Q: The target is a globin domain-containing protein from Pseudomonas, with this sequence: MTTTIPDNSPTNDAALLEETLEMVAERCEDLTPAVYRRFFTQCPPASGLFTIIDPDTPPMGCGQMLFEIISLLRDSAADKSYVPGYMQQIANEHLALQVNEQQLYTDFLNALNDTLAALMDDDWSPAHEQAWRRQITRLVSYLPQTDQ

The starting minibinder is: SEISKLLAKYREEVEYLKDYIEDRDDDLRFQIDAFFLFRFYLHDIVKAIYDSDDKPELLDRVEELVEEVFEGSPGAKRYEDMFLDALAFIRAQ

Computed backbone of the complex, before any changes:
């Protein structure tokens, strides 16, 4: 038995992302502490970089970064043309950072995915997982390659 | 006008970031916050440029606005440079 009939439509990814965000907004007053708490739990080396961030009272920029990342995923799912260049440009501005920069983006995006899945609970389907994972993979693919 | 409304918004955002950088000690928490605030405002600006019917005009006006806001702010020079580099990258496409 297979559950491998994927929904490959770009329009459907966008719809699934929007549905997820609408449902999560009804279930969670503030997504920021939930995402950062999971990120630091799943990725202990990242907590070393952000040791002064209290997930319960994060700096204002943390919420704005999360909103930016969610907007990038939504815009990627909508095939907005600015997304590939924007990802490369930001990464290039901070390319002086070492081995972990792409991994930090990936780890944060995975923490976001898993936080959304937990908040959706039983409403999180394989189609949701596939849609979010496709867009996360797509976003990461725009980052500069590194010899890690 | 629509462009004038956008530029007023971006000026407020870029001014807020400049003031935020200048008002803070050089600790890691505020550096991280300032960087992500920069990315948030840059993202907003870049989307508007790509969506504009007159991209060269909006690019020119945003470049001018960035230079004006950061004038005389040596402590925020890195962020001015990052804005201008990002706009130059878009122009080169």

A: All structures and binding effects here are model predictions, so experiments might show something different.

Q: What happens with binder edits Asp33 to Ser and Ile90 to Met?

A: The design ranks worse, with no reliable placement on the target. Asp33, on helix 2, lies against target Pro59 and hydrogen-bonds to the Gly61 backbone, which a shorter serine may not reach. Binder Ile90 only grazes target Gln89, but either edit could be responsible.

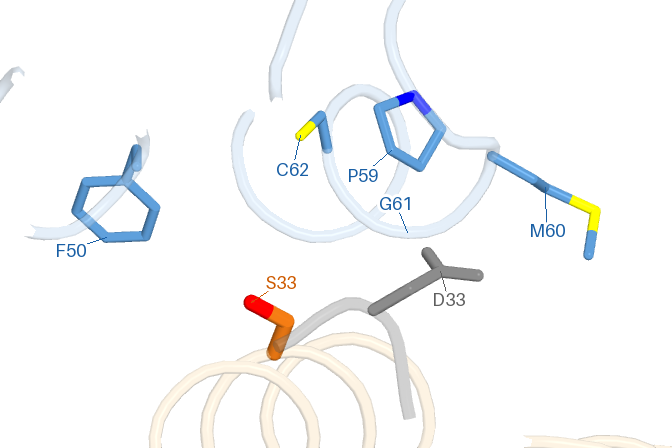
Asp33 to Ser overlaid on the earlier pose near target Pro59 and Gly61, with the old side chain gray, the new orange and target residues blue. Here and below, any dashes link polar atoms that lie close in one sampled model; the discussion ignores those that don't recur across predictions.

Q: And Phe40 to Ser, on helix 2?

A: That ranks far better and becomes the template for further edits. Phenylalanine rests on target Gln64 and Phe67, whereas serine makes no lasting contact. Removing the ring may let the helix settle, as binder Arg29 gains a hydrogen bond to the target's Thr57 backbone.

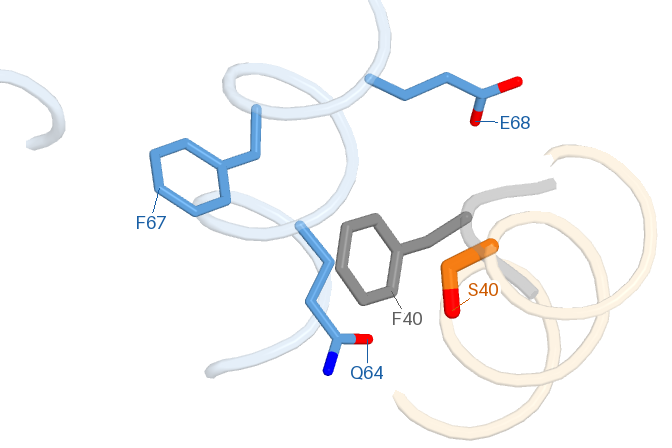
Phe40 to Ser beside target Gln64, Phe67 and Glu68.

Q: How about Phe36 to His with Arg39 to Gln?

A: The pair ranks worse. Histidine keeps the ring's contacts with target Gly61 and Met65 and hydrogen-bonds to the Gly61 backbone. Glutamine, replacing a loosely engaged arginine, bonds to target Tyr86 and touches target Ile90. However, binder Asp33 loses its bond to the target's Met60 backbone, which may offset those gains.

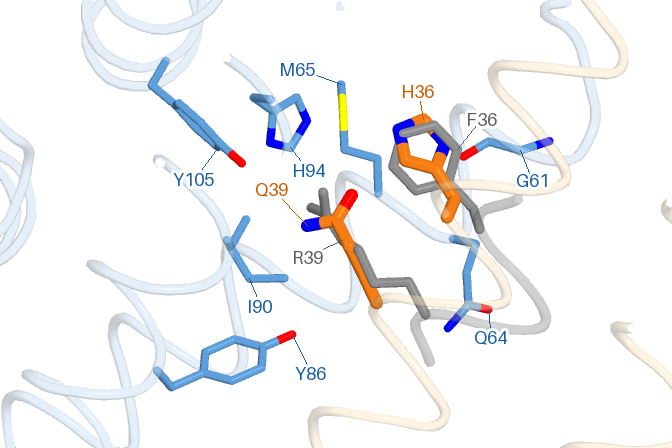
Phe36 to His and Arg39 to Gln near target Gly61, Met65, Tyr86 and Ile90.

Q: What does Leu42 to Asn do?

A: It ranks worse. Leucine brushes target Tyr86, while asparagine hydrogen-bonds to target Gln89. That bond may not repay the cost of shielding an amide from water, and asparagine is a poorer helix former.

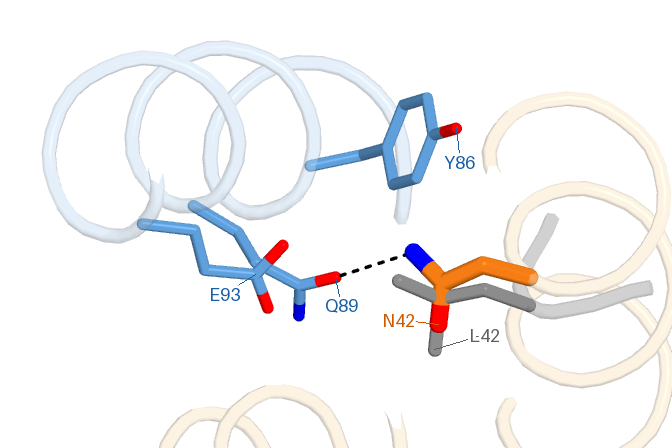
Leu42 to Asn near target Tyr86 and Gln89.

Q: And Ala86 to Ser, on the binder's helix 4?

A: This ranks worse too. Serine keeps alanine's contact with target Gln89 and adds a hydrogen bond, so the contacts don't explain the drop.

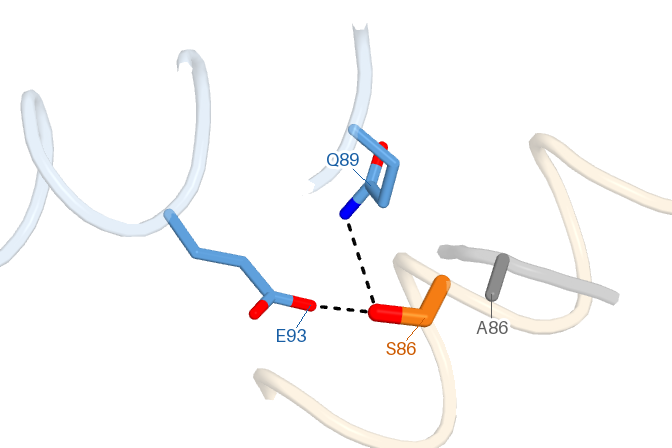
Ala86 to Ser beside target Gln89 and Glu93.

Q: What about Phe36 to Trp with Lys47 to Arg?

A: The ranking is about the same, so the template stays. Tryptophan covers target Gly61 and Met65 and extends to Gln64. Arginine, like lysine, forms a salt bridge with target Asp75 and leans on target Tyr82. Both edits preserve the existing chemistry, which probably explains the tie.

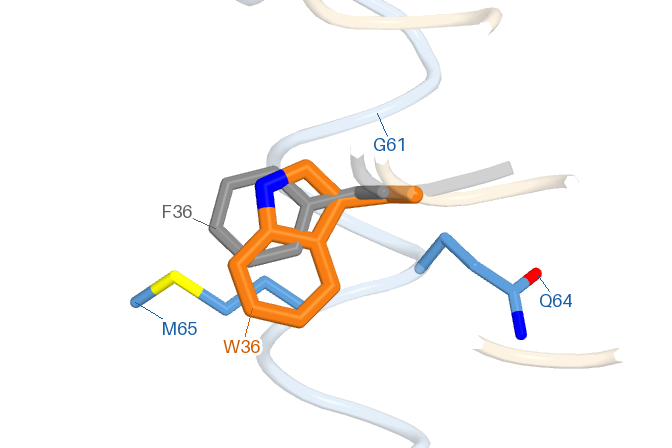
Phe36 to Trp near target Gly61, Gln64 and Met65.

Q: How does Leu28 to Pro fare alongside Phe30 to Tyr?

A: Together they rank worse. Proline gives up leucine's contact with target Ile52, and neither ring at binder position 30 engages the target steadily. The binder shifts, losing the bonds from Arg29 and Asp33 to the backbone of target Thr57 and Met60. The two edits' effects can't be separated.

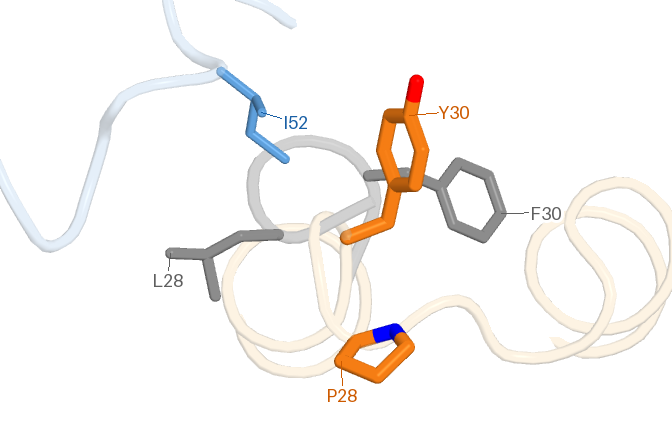
Leu28 to Pro and Phe30 to Tyr near target Ile52, with the old binder overlaid on the new pose.

Q: Suppose the edits are Arg29 to Thr and Asp33 to Phe?

A: The design ranks far worse. The original residues hydrogen-bond to the backbone of target Thr57, Met60 and Gly61. In a shifted pose, threonine meets target Ile52 and phenylalanine meets Leu49, Phe50 and Ile53. This greasy contact apparently cannot replace the polar anchoring.

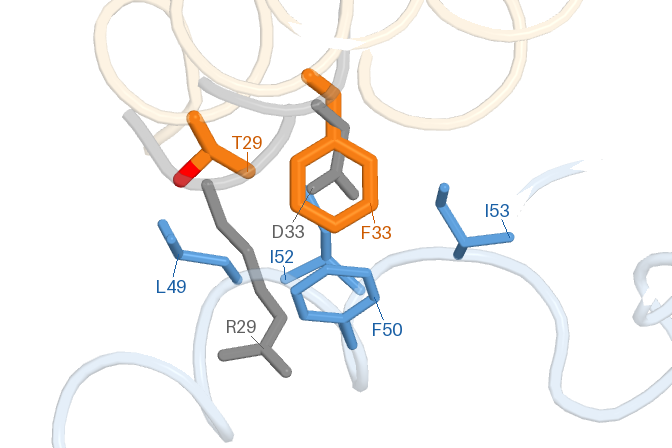
Arg29 to Thr and Asp33 to Phe near target Leu49, Phe50, Ile52 and Ile53, with the old binder overlaid on the new pose.

Q: And Asp33 to Thr alone?

A: It ranks worse. Threonine only skims target Pro59 and Gly61, aspartate's backbone bonds disappear, and the binder moves, pulling Arg29 off target Thr57 and Pro59. A carboxylate readily accepts hydrogen bonds from backbone amides, and a hydroxyl seems a poor substitute here.

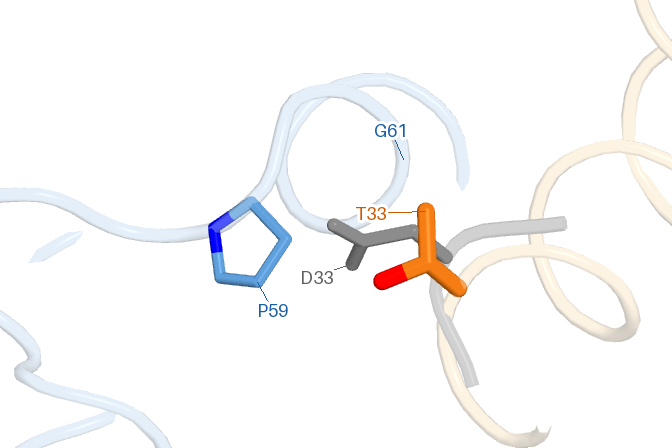
Asp33 to Thr near target Pro59 and Gly61, with the old binder overlaid on the new pose.

Q: What comes of Phe36 to Gln with Tyr50 to Asn?

A: They rank far worse, leaving the binder's position uncertain. In the template, Phe36 covers target Gly61 and Met65, and Tyr50 lies on target Ser81 and Tyr82. Amides may fit these surfaces poorly, though neither edit can be singled out.

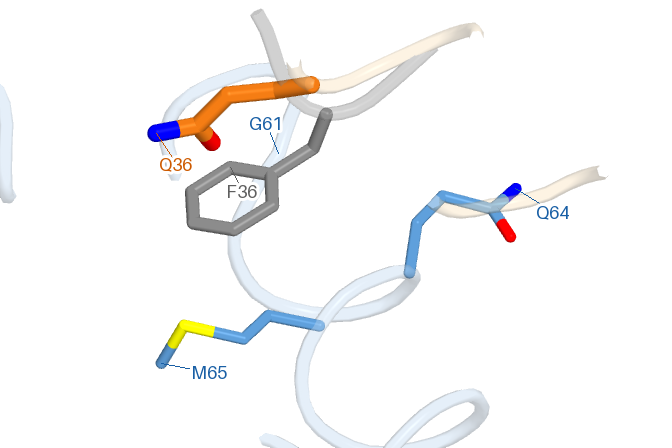
Phe36 to Gln near target Gly61, Gln64 and Met65.

Q: And Arg29 to Trp with His43 to Phe?

A: This also ranks far worse, with no dependable pose. Arg29 bonds to the target's Thr57 backbone, while His43 nestles among target Glu68, Leu72, Tyr82 and Tyr86, hydrogen-bonding to Tyr82. Phenylalanine cannot make that bond, and tryptophan lacks arginine's flexible reach. Either loss could matter.

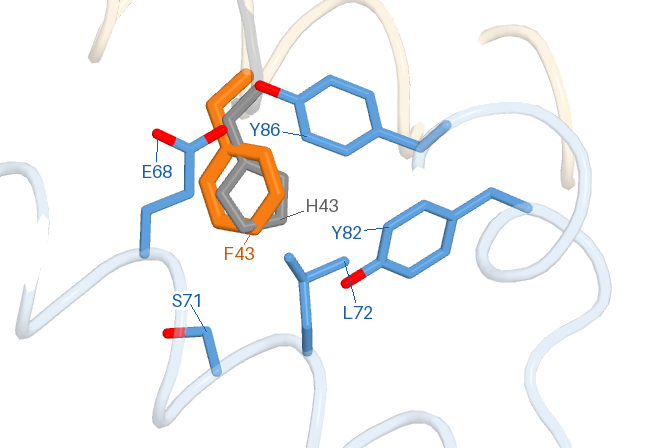
His43 to Phe among target Glu68, Leu72, Tyr82 and Tyr86.

Q: What about Phe36 to Thr by itself?

A: It ranks far worse, and no convincing pose emerges. The ring over target Gly61 and Met65 gives way to a polar, branched side chain, which may suit both that surface and the binder's helix poorly.

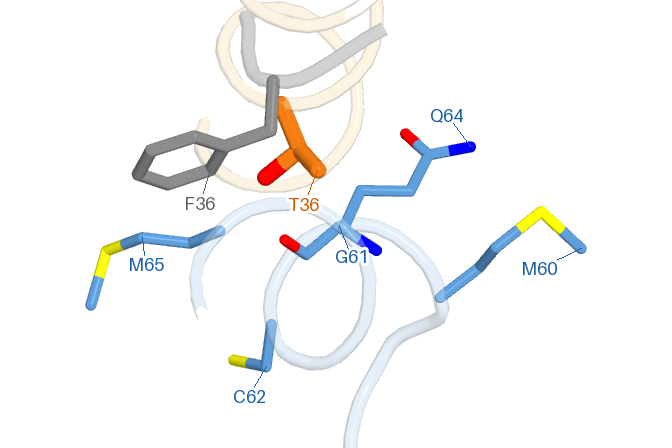
Phe36 to Thr overlaid on the earlier pose near target Gly61, Gln64 and Met65.

Q: How do Leu28 to Pro and Met82 to Arg do together?

A: They rank better, giving a new template. On binder helix 4, methionine merely touches target Glu93, whereas arginine forms salt bridges with Glu93 and Glu101. Proline again loses target Ile52, and the pose shifts. Since proline also appears in a design that ranks worse, charge pairing is the likelier cause, though it isn't isolated.

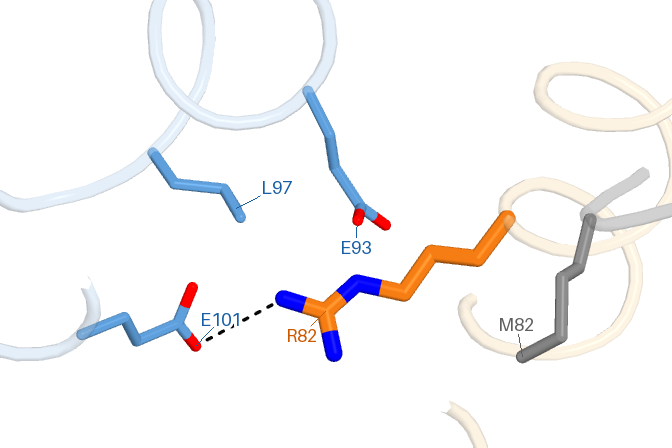
Met82 to Arg near target Glu93, Leu97 and Glu101.

Q: And the binder's Arg82 to Phe?

A: That ranks far worse. The ring rests on target Glu93 and Leu97 but cannot form salt bridges, and binder Arg39 loses hold of target Tyr86. This acidic patch appears to prefer a positive charge.

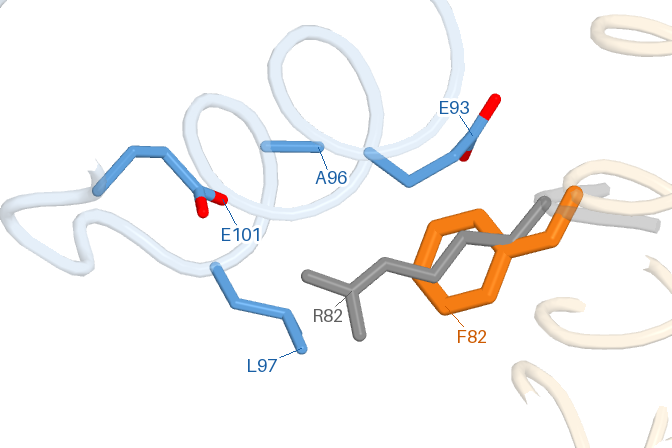
Arg82 to Phe near target Glu93, Leu97 and Glu101.

Q: What about Arg24 to Tyr with Phe36 to Ala?

A: The design ranks better, and both edits are kept. Binder position 24, in a loop, has no stable target contact either way. Alanine gives up target Phe50 and Met65 and sits against Gly61 and Gln64. The binder shifts, bringing Ile32 onto target Ile52, Ile53 and Pro59. A small, helix-friendly residue may allow this seating, though Tyr24 could contribute.

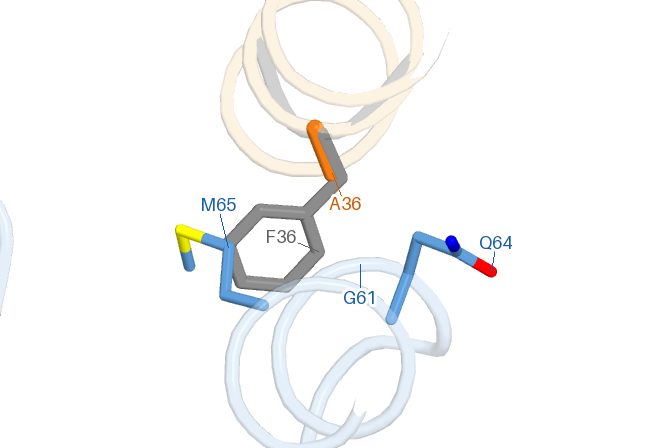
Phe36 to Ala near target Gly61, Gln64 and Met65, with the old binder overlaid on the new pose.

Q: Which design is best overall?

A: This last one, which ranks far better than the start and has a confidently predicted interface. It carries Arg24 to Tyr, Leu28 to Pro, Phe36 to Ala, Phe40 to Ser and Met82 to Arg: SEISKLLAKYREEVEYLKDYIEDYDDDPRFQIDAFALFRSYLHDIVKAIYDSDDKPELLDRVEELVEEVFEGSPGAKRYEDRFLDALAFIRAQ

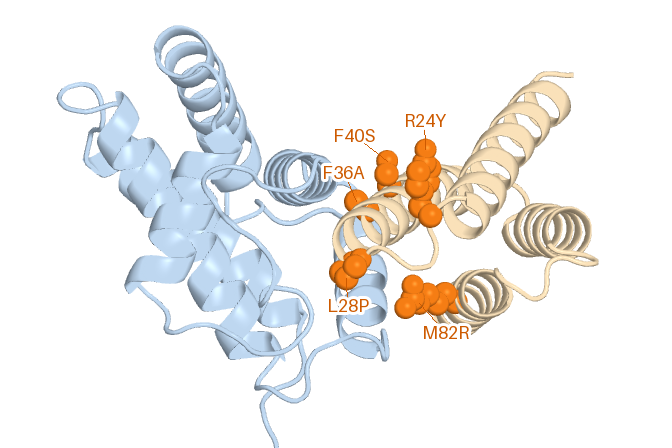
The final complex, with the target pale blue, the binder pale orange and side chains that differ from the start as orange spheres.

Q: What does this target want from a binder?

A: The predictions favor helix 2 as the main contact. At one end, Arg29 and Asp33 hydrogen-bond to the target backbone at Thr57, Met60 and Gly61, with hydrophobic Ile32 alongside. The middle favors a small residue at 40, where serine now bonds to target Gln64 and Glu68. Position 36 accommodates a large aromatic or, in the final setting, alanine.

Further along, Arg39 pairs with target Glu93, and a positive residue at 47 pairs with target Asp75. Binder Leu42, His43, Val46 and Tyr50 cover the target's Tyr82 and Tyr86 patch, with histidine adding hydrogen bonds. On helix 4, binder Ala86, Phe89 and Ile90 meet target Gln89. Arginine is favored at binder position 82, although in the final pose it rests on target Leu95 without its earlier salt bridges.

The predictions argue against replacing Asp33, against threonine at 36, against phenylalanine at 40 or 82, and against making Leu42 or Ala86 polar just to gain a hydrogen bond.